A lysine on one strand of the target lay within reach of both the heavy and the light chain of an antibody Fv. The target was the M protein trans-acting positive regulator (MGA) HTH domain-containing protein of Clostridium septicum, possibly just one domain of it. All structures here were modeled, and the effects on binding are estimates that no experiment has tested.

Target sequence: MFKENLLESSEKIEIEILKTLYINNGNFSKYNFCNELHISFPTLKLYIKNINMMFSNHCNGQASIHIIKETILLKYKTDISLDNFISIYRKFIKI

Starting Fv: VH: EVQLVESGGGLVKPGGSLKLSCTASGFTFSTYAMSWVRQTPEKRLEWVAFILNDGINAYYPDTVKGRFTISRDNAENTLYLQMSSLKSEDTAIYYCARERQGDADYWGLGTTLTVSS VL: DIQMTQSPSSLSASLGGRVTITCKASQDVREHLAWYQHKPGKGPRLLIHYASSLAPGIPSRFSGSGSGRDYSFSISNLEPEDVATYYCLQVYDDISFGAGTKLELK

Predicted complex (target, then binder):
Amino acid sequence: MFKENLLESSEKIEIEILKTLYINNGNFSKYNFCNELHISFPTLKLYIKNINMMFSNHCNGQASIHIIKETILLKYKTDISLDNFISIYRKFIKI
Amino acid sequence: EVQLVESGGGLVKPGGSLKLSCTASGFTFSTYAMSWVRQTPEKRLEWVAFILNDGINAYYPDTVKGRFTISRDNAENTLYLQMSSLKSEDTAIYYCARERQGDADYWGLGTTLTVSS
Amino acid sequence: DIQMTQSPSSLSASLGGRVTITCKASQDVREHLAWYQHKPGKGPRLLIHYASSLAPGIPSRFSGSGSGRDYSFSISNLEPEDVATYYCLQVYDDISFGAGTKLELK
Repeated sequence: MFKENLLESSEKIEIEILKTLYINNGNFSKYNFCNELHISFPTLKLYIKNINMMFSNHCNGQASIHIIKETILLKYKTDISLDNFISIYRKFIKI
Repeated sequence: EVQLVESGGGLVKPGGSLKLSCTASGFTFSTYAMSWVRQTPEKRLEWVAFILNDGINAYYPDTVKGRFTISRDNAENTLYLQMSSLKSEDTAIYYCARERQGDADYWGLGTTLTVSS
Repeated sequence: DIQMTQSPSSLSASLGGRVTITCKASQDVREHLAWYQHKPGKGPRLLIHYASSLAPGIPSRFSGSGSGRDYSFSISNLEPEDVATYYCLQVYDDISFGAGTKLELK
């Protein structure tokens, strides 16, 4: 029960990170992420690691998130809509 | 169509100051990071400033840090570069660039700064 | 500072031919490398980003490859419009450009 609730909360935060990066054309402040999500930078790094692992394991590395200085970068290989991009990610975190 | 139009270049003496502007159109300016890049007379390209869409997080190479300030006005779709303590090595064509996924994907035509006695 | 060594400094090639330009970084840039085309009187044009991904609207005769410190850029089926100077750019740390490669047609 608690584990399922934590996974749902983690999924929501991961989706929010992806949406925010996509809407901002791939560049976002790590400070703004921590403030807006009410999390520490070490916690943000863990979310990013999980997202990258899911894309690497299930999407042939089609997208990745990078931390470069104070900037969080989203890179993805194929131009797709936000809804399709998020749908791809949601499909794999349910496995 | 994406357009970036730089202005404000000119002739300045060493130690002088100048402010460049870049007007953006054809895209939602407030969702993009922006940068300034210069081309020297030797045809080398050098990054000079980067700013996130929030207008707060800005970065500079050591060659201009403390002398140049990048800023933006998202309501006016305008990017700025305030330059002070200008040196002869600052002579260049200055380009405004839009940043997407960490890459400058559209550039203006540039504006020329000449620093000469 | 990451230094980019771009080779060669100039090239001359025939229409319909193929050319390859290389960039070597002073340290691993983890594929955060882009290739730009620059023509006189215009701003630079992004061709390749993330080492091998074509930018939108760029023909597939342009290609990029590499990893770590070693990167390559190729143009196949050369056309007159490809006469330009080409630059590599690392965006991993403290953005830096290669010195450029001037391409001319024979």

The prefixes H: and L: mark the binder's heavy and light chains, each numbered sequentially rather than by an antibody convention, and unprefixed residues belong to the target. That lysine, K75, began in contact with H:Q101, H:D103, L:H32 and L:Y50. Elsewhere, the heavy chain met a polar patch that included N24, N25, N27 and S29, while CDR-L3 faced K69. Each mutant was made from and compared with the template, meaning the best design so far.

The edit H:D54N, in CDR-H2, had no predicted effect on binding to the target. The aspartate had hydrogen-bonded to N32 on a target helix, whereas the asparagine only grazed N32 and S29. H:R100 also stopped packing against N25. Neither the charge nor the hydrogen bond at this position appeared to count for much, and the template was unchanged.

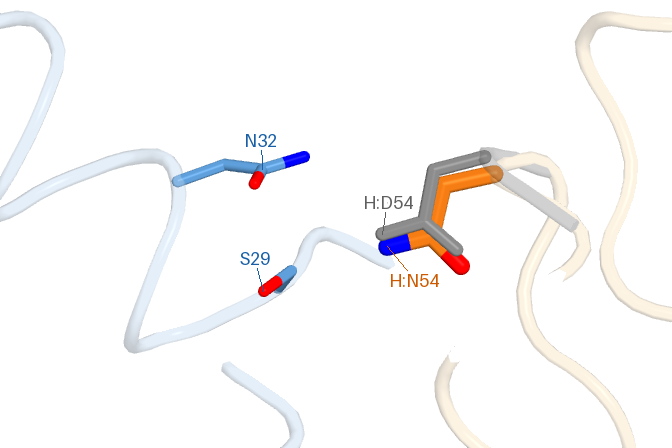
H:D54N beside S29 and N32, with the old side chain in gray, the new one in orange and target residues in blue. Throughout, dashed lines are the polar contacts of just the one model drawn; the text follows the consensus of the predictions, so the two can differ.

With H:R100Q in CDR-H3, the mutant was predicted to be a far poorer binder than the template. The arginine had lain against N25, hydrogen-bonded to Y76 and formed a salt bridge with D79. Glutamine is shorter and uncharged, so it plausibly could not span the same partners. The mutant could not be placed reliably on the target, however, which left its own contacts unknown. Arginine was retained.

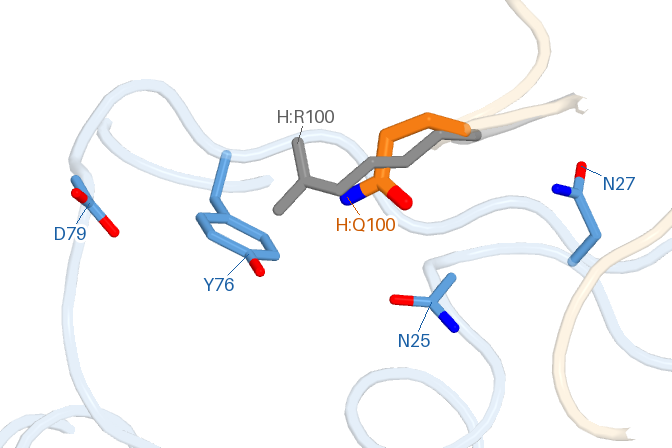
H:R100Q with N25, N27, Y76 and D79.

In terms of predicted binding, L:Y50E in CDR-L2 was a step backward. The tyrosine had packed against K75, and the glutamate still did so while adding a salt bridge. However, L:H32 lost its packing on K75, H:R100 its packing on N25 and H:N57 its hydrogen bond to S29, although H:Q101 gained contact with L74. K75 already had an acidic partner in H:D103, so another may have been worth less than an aromatic ring along its hydrocarbon stem. The edit was dropped.

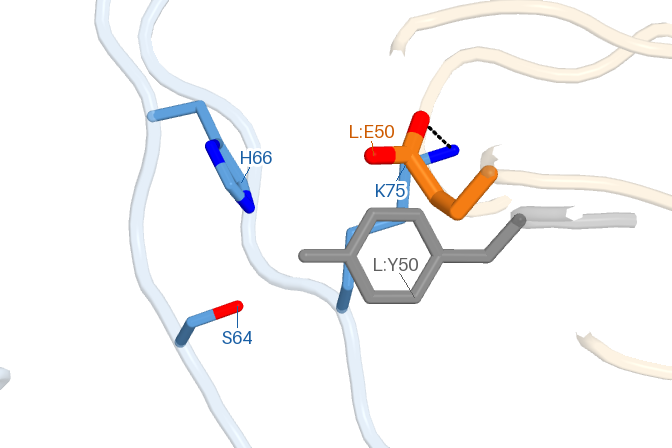
L:Y50E with S64, H66 and K75.

The edit L:S52D, also in CDR-L2, was computed to be favorable for binding. The serine had made no consistent contact with the target, but the aspartate formed a salt bridge with K77, a loop residue just past the K75 strand. Adding a complementary charge without giving up an existing contact seemed a reasonable source of the gain. This mutant became the template.

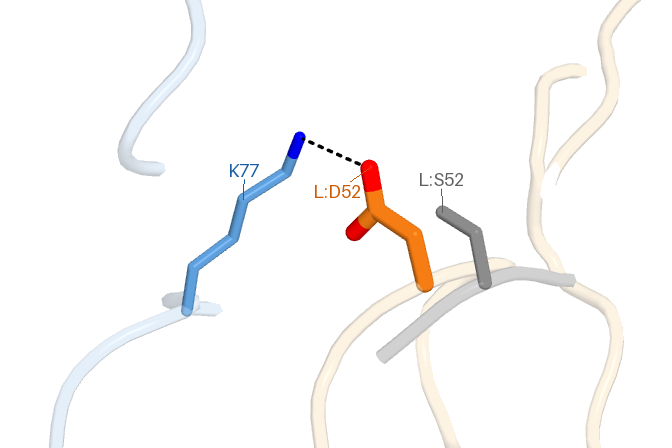
L:S52D with K77.

Placing L:V91Y in CDR-L3 gave what was expected to be a much poorer binder. The valine had only brushed I68 and K75, whereas the tyrosine packed against L73 and K75 and hydrogen-bonded to the lysine. These richer contacts did not explain the loss. Perhaps the large ring crowded the surroundings of K75 or strained its own loop. Valine stayed.

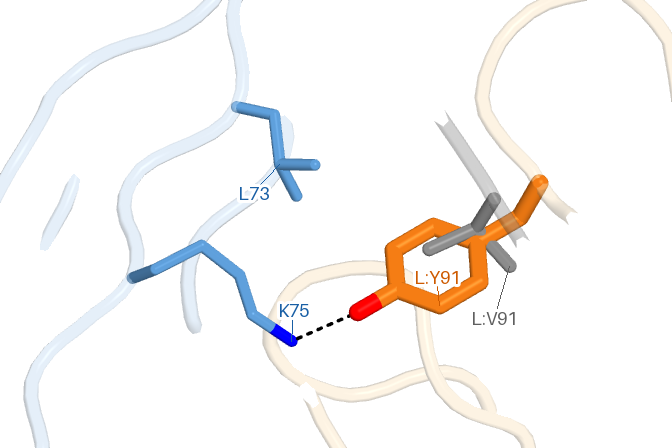
L:V91Y with L73 and K75.

For modeled binding, L:H32W in CDR-L1 was a setback relative to the template. The histidine had hydrogen-bonded to H66 and packed against H66 and K75. Tryptophan lost the hydrogen bond but spread across H66, I68, L73 and K75. Although this partly nonpolar strand surface might be expected to suit an aromatic residue, the fused rings may have been too bulky to settle well. The edit was not kept.

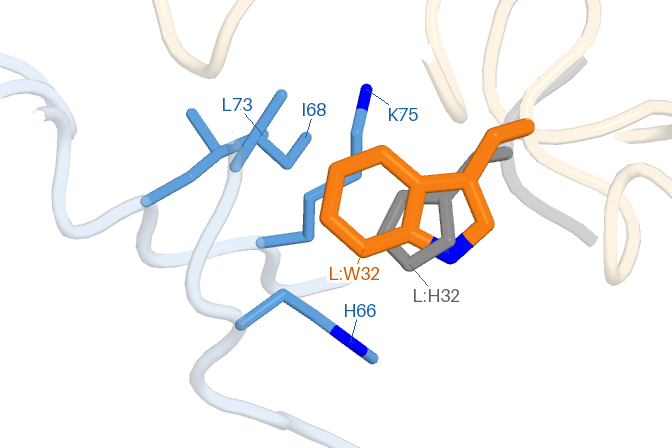
L:H32W with H66, I68, L73 and K75.

The neighboring edit L:E31R made no appreciable difference to predicted binding. Neither the glutamate nor the arginine held a lasting contact with the target, which probably explained why reversing the charge was tolerated. Elsewhere, H:E99 gained a backbone hydrogen bond to N27, H:Q101 reached L74, L:H32 shifted from K75 toward I68, and L:Y50 left K77. H:R100 also lost its salt bridge to D79, a hint that this bridge was not the arginine's whole contribution. The template stood.

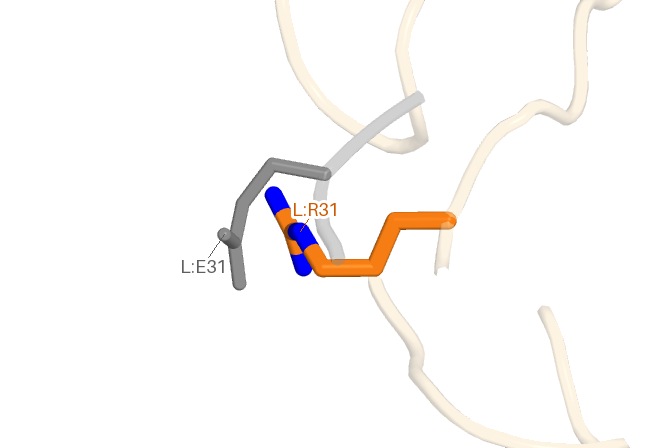
L:E31R, with no target residue near enough to be drawn.

Carrying H:E99N in CDR-H3, the next mutant was predicted to be a better binder than the template. The glutamate and the asparagine both made only glancing contact with N25 and N27, so the contacts offered no explanation. One possibility was that a shorter, neutral amide cost less to shield from water beside these uncharged polar residues. The edit joined L:S52D in the template.

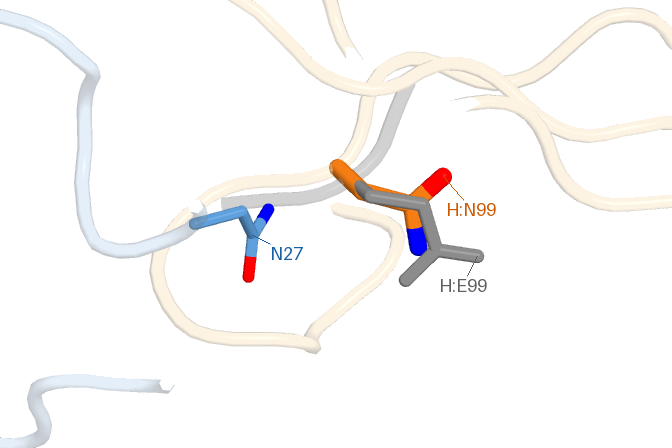
H:E99N with N27.

In terms of computed binding, H:Y59L in CDR-H2 was neither a gain nor a loss. The tyrosine had rested against K69 and E70 in a target loop, and the leucine kept only the contact with K69. Meanwhile, H:Q101 gained a backbone hydrogen bond to N27. A smaller nonpolar side chain was apparently adequate here, but the template kept its tyrosine.

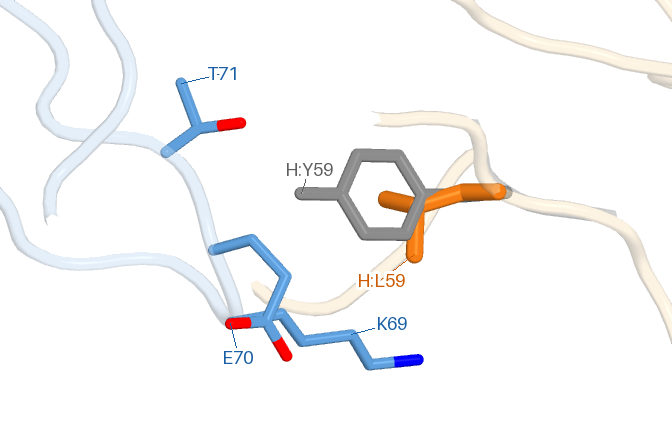
H:Y59L with K69, E70 and T71.

The reversion L:D52S had essentially no effect on predicted binding. The salt bridge to K77 disappeared, leaving the serine scarcely in contact with it, and L:H32 no longer packed against H66. However, L:S53 picked up a hydrogen bond to the K77 backbone, which may have compensated. The earlier benefit of aspartate was therefore uncertain, or dependent on a background that now included H:E99N. Aspartate remained in the template.

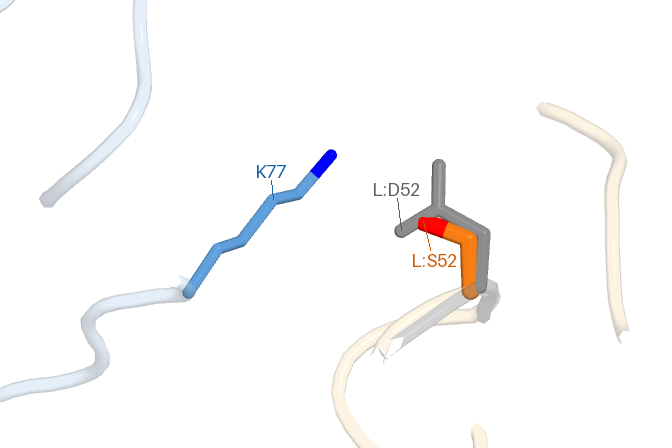
L:D52S with K77.

With L:H32E, the Fv was modeled as a far poorer binder than the template. Like histidine, the glutamate hydrogen-bonded to H66 and packed against K75, and it added a salt bridge to that lysine. It gave up the packing on H66, however, and L:Y50 lost a hydrogen bond to S64. As with L:Y50E, exchanging a ring for an acid beside K75 fared badly, suggesting that a flat packing surface mattered more than extra charge. The edit was discarded.

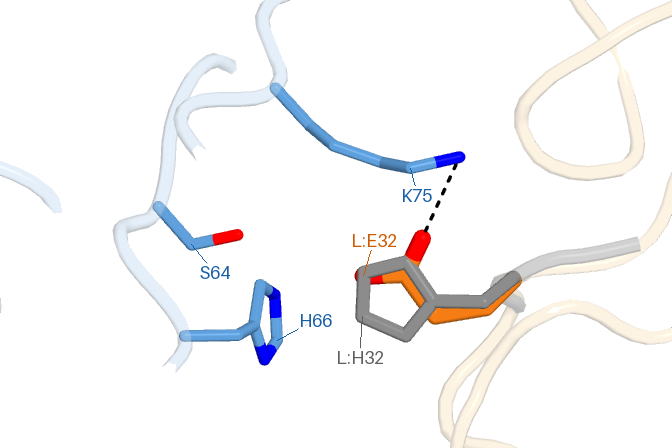
L:H32E with S64, H66 and K75.

As far as predicted binding went, H:L52M in CDR-H2 neither advanced nor set back the template. The leucine had packed against S29 and T71, whereas the flexible methionine lay against N27 and F28. H:Q101 gained a backbone hydrogen bond to N27 and L:D93 a salt bridge to K69, while H:Y59 lost its packing on K69. The two arrangements seemed roughly equivalent, and leucine was retained.

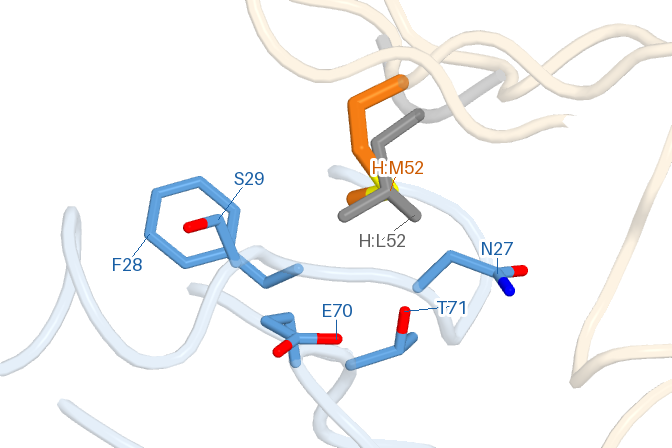
H:L52M with N27, F28, S29, E70 and T71.

At the same position, H:L52V was computed to be neutral for binding. The shorter valine fell back to marginal contact with S29 and T71, and nothing new took the place of the leucine's packing. That packing therefore seemed to contribute little, as might be expected against small polar residues. The template did not change.

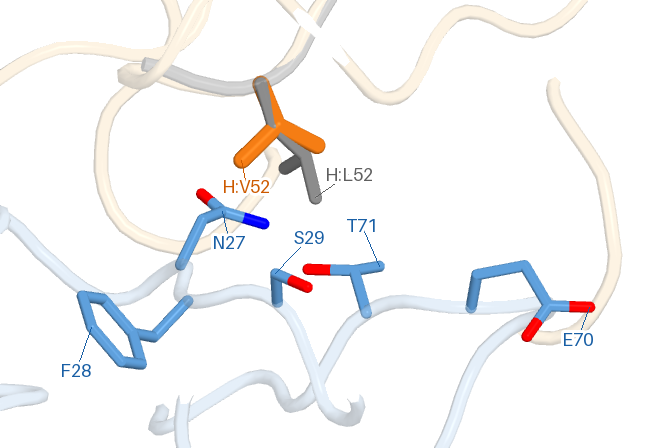
H:L52V with N27, F28, S29, E70 and T71.

The CDR-L3 edit L:Y92M yielded a binder predicted to be on par with the template. The tyrosine had only skimmed H66 and I68, and the methionine skimmed I68 alone. With so little engagement to begin with, losing the ring presumably cost little. The edit was not carried forward.

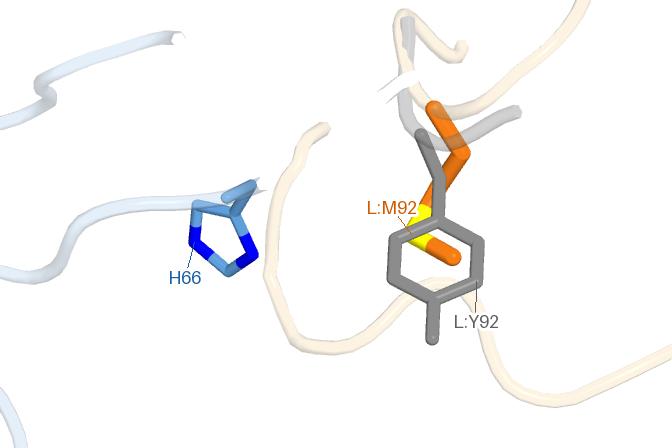
L:Y92M with H66.

In terms of expected binding, H:L52E came out level with the template. The glutamate kept the leucine's packing on S29 and replaced its packing on T71 with a hydrogen bond, while L:H32 lost its packing against H66. Hydroxyl-bearing neighbors can accommodate a carboxylate, which may explain why the charge was accepted. Leucine stayed, though methionine, valine and glutamate had all served about equally.

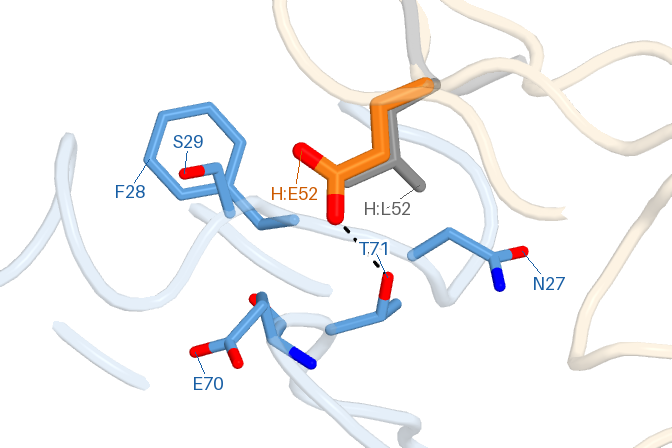
H:L52E with N27, F28, S29, E70 and T71.

The edit L:H32F was predicted to be favorable for binding to the target. Phenylalanine gave up the histidine's hydrogen bond to H66, kept the packing on H66 and K75, and extended it to L73. Across the interface, H:N99 gained a hydrogen bond to N27. Tryptophan had also reached L73 yet fared worse, and glutamate had kept the H66 hydrogen bond yet fared far worse, so neither contact alone accounted for the results. The series suggested a preference for a nonpolar ring of moderate size. This mutant became the template.

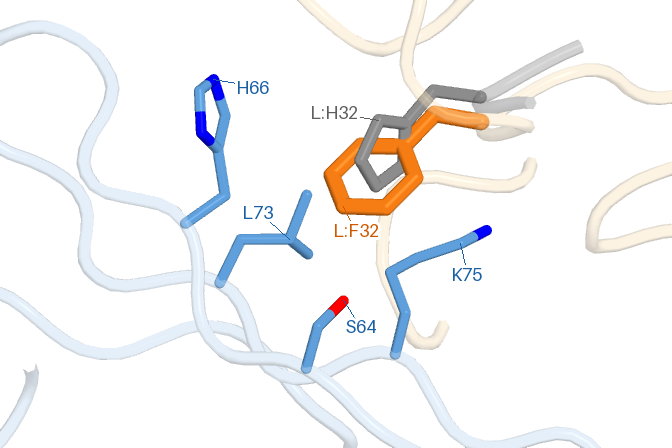
L:H32F with S64, H66, L73 and K75.

The best design overall thus combined L:S52D, H:E99N and L:H32F. It was predicted to bind far better than the starting Fv, and its interface was modeled with confidence.

Final Fv: VH: EVQLVESGGGLVKPGGSLKLSCTASGFTFSTYAMSWVRQTPEKRLEWVAFILNDGINAYYPDTVKGRFTISRDNAENTLYLQMSSLKSEDTAIYYCARNRQGDADYWGLGTTLTVSS VL: DIQMTQSPSSLSASLGGRVTITCKASQDVREFLAWYQHKPGKGPRLLIHYADSLAPGIPSRFSGSGSGRDYSFSISNLEPEDVATYYCLQVYDDISFGAGTKLELK

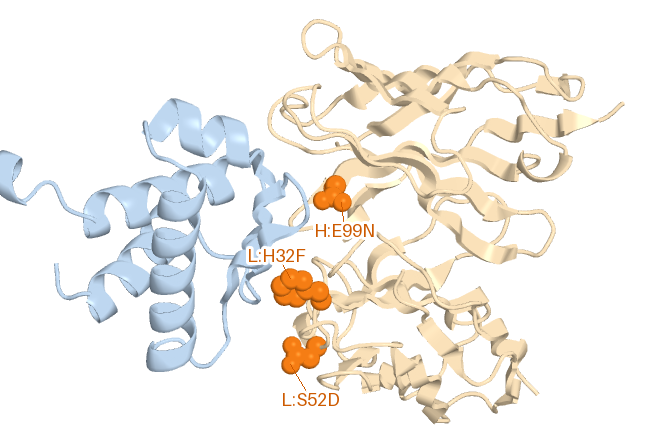
The final complex, with the target in pale blue, the binder in pale orange and side chains that differ from the start as orange spheres.

Against this target, the predictions favored an interface built around K75 and the adjoining strand surface. They preferred phenylalanine at L:32, covering H66, L73 and K75, with tyrosine at L:50 and a compact valine at L:91. In CDR-H3 they favored arginine at H:100, reaching N25, Y76 and D79, and neutral asparagine at H:99, beside N27. An aspartate at L:52 complemented K77, although its benefit was less certain. The contacts of H:T31 and H:Y32 with N25, of H:Q101 and H:D103 with K75, and of L:D94 with K69 were present in both the starting and final models, but their importance was never tested.

Positions H:52, H:54, H:59, L:31 and L:92 tolerated the substitutions tried without predicted gain. The changes to avoid, according to the models, were trading the rings beside K75 for acids, adding too much bulk at L:32 or L:91, and giving up the long, charged side chain at H:100. Around K75, side chains of suitable size and shape were predicted to serve better than those that simply made more contacts.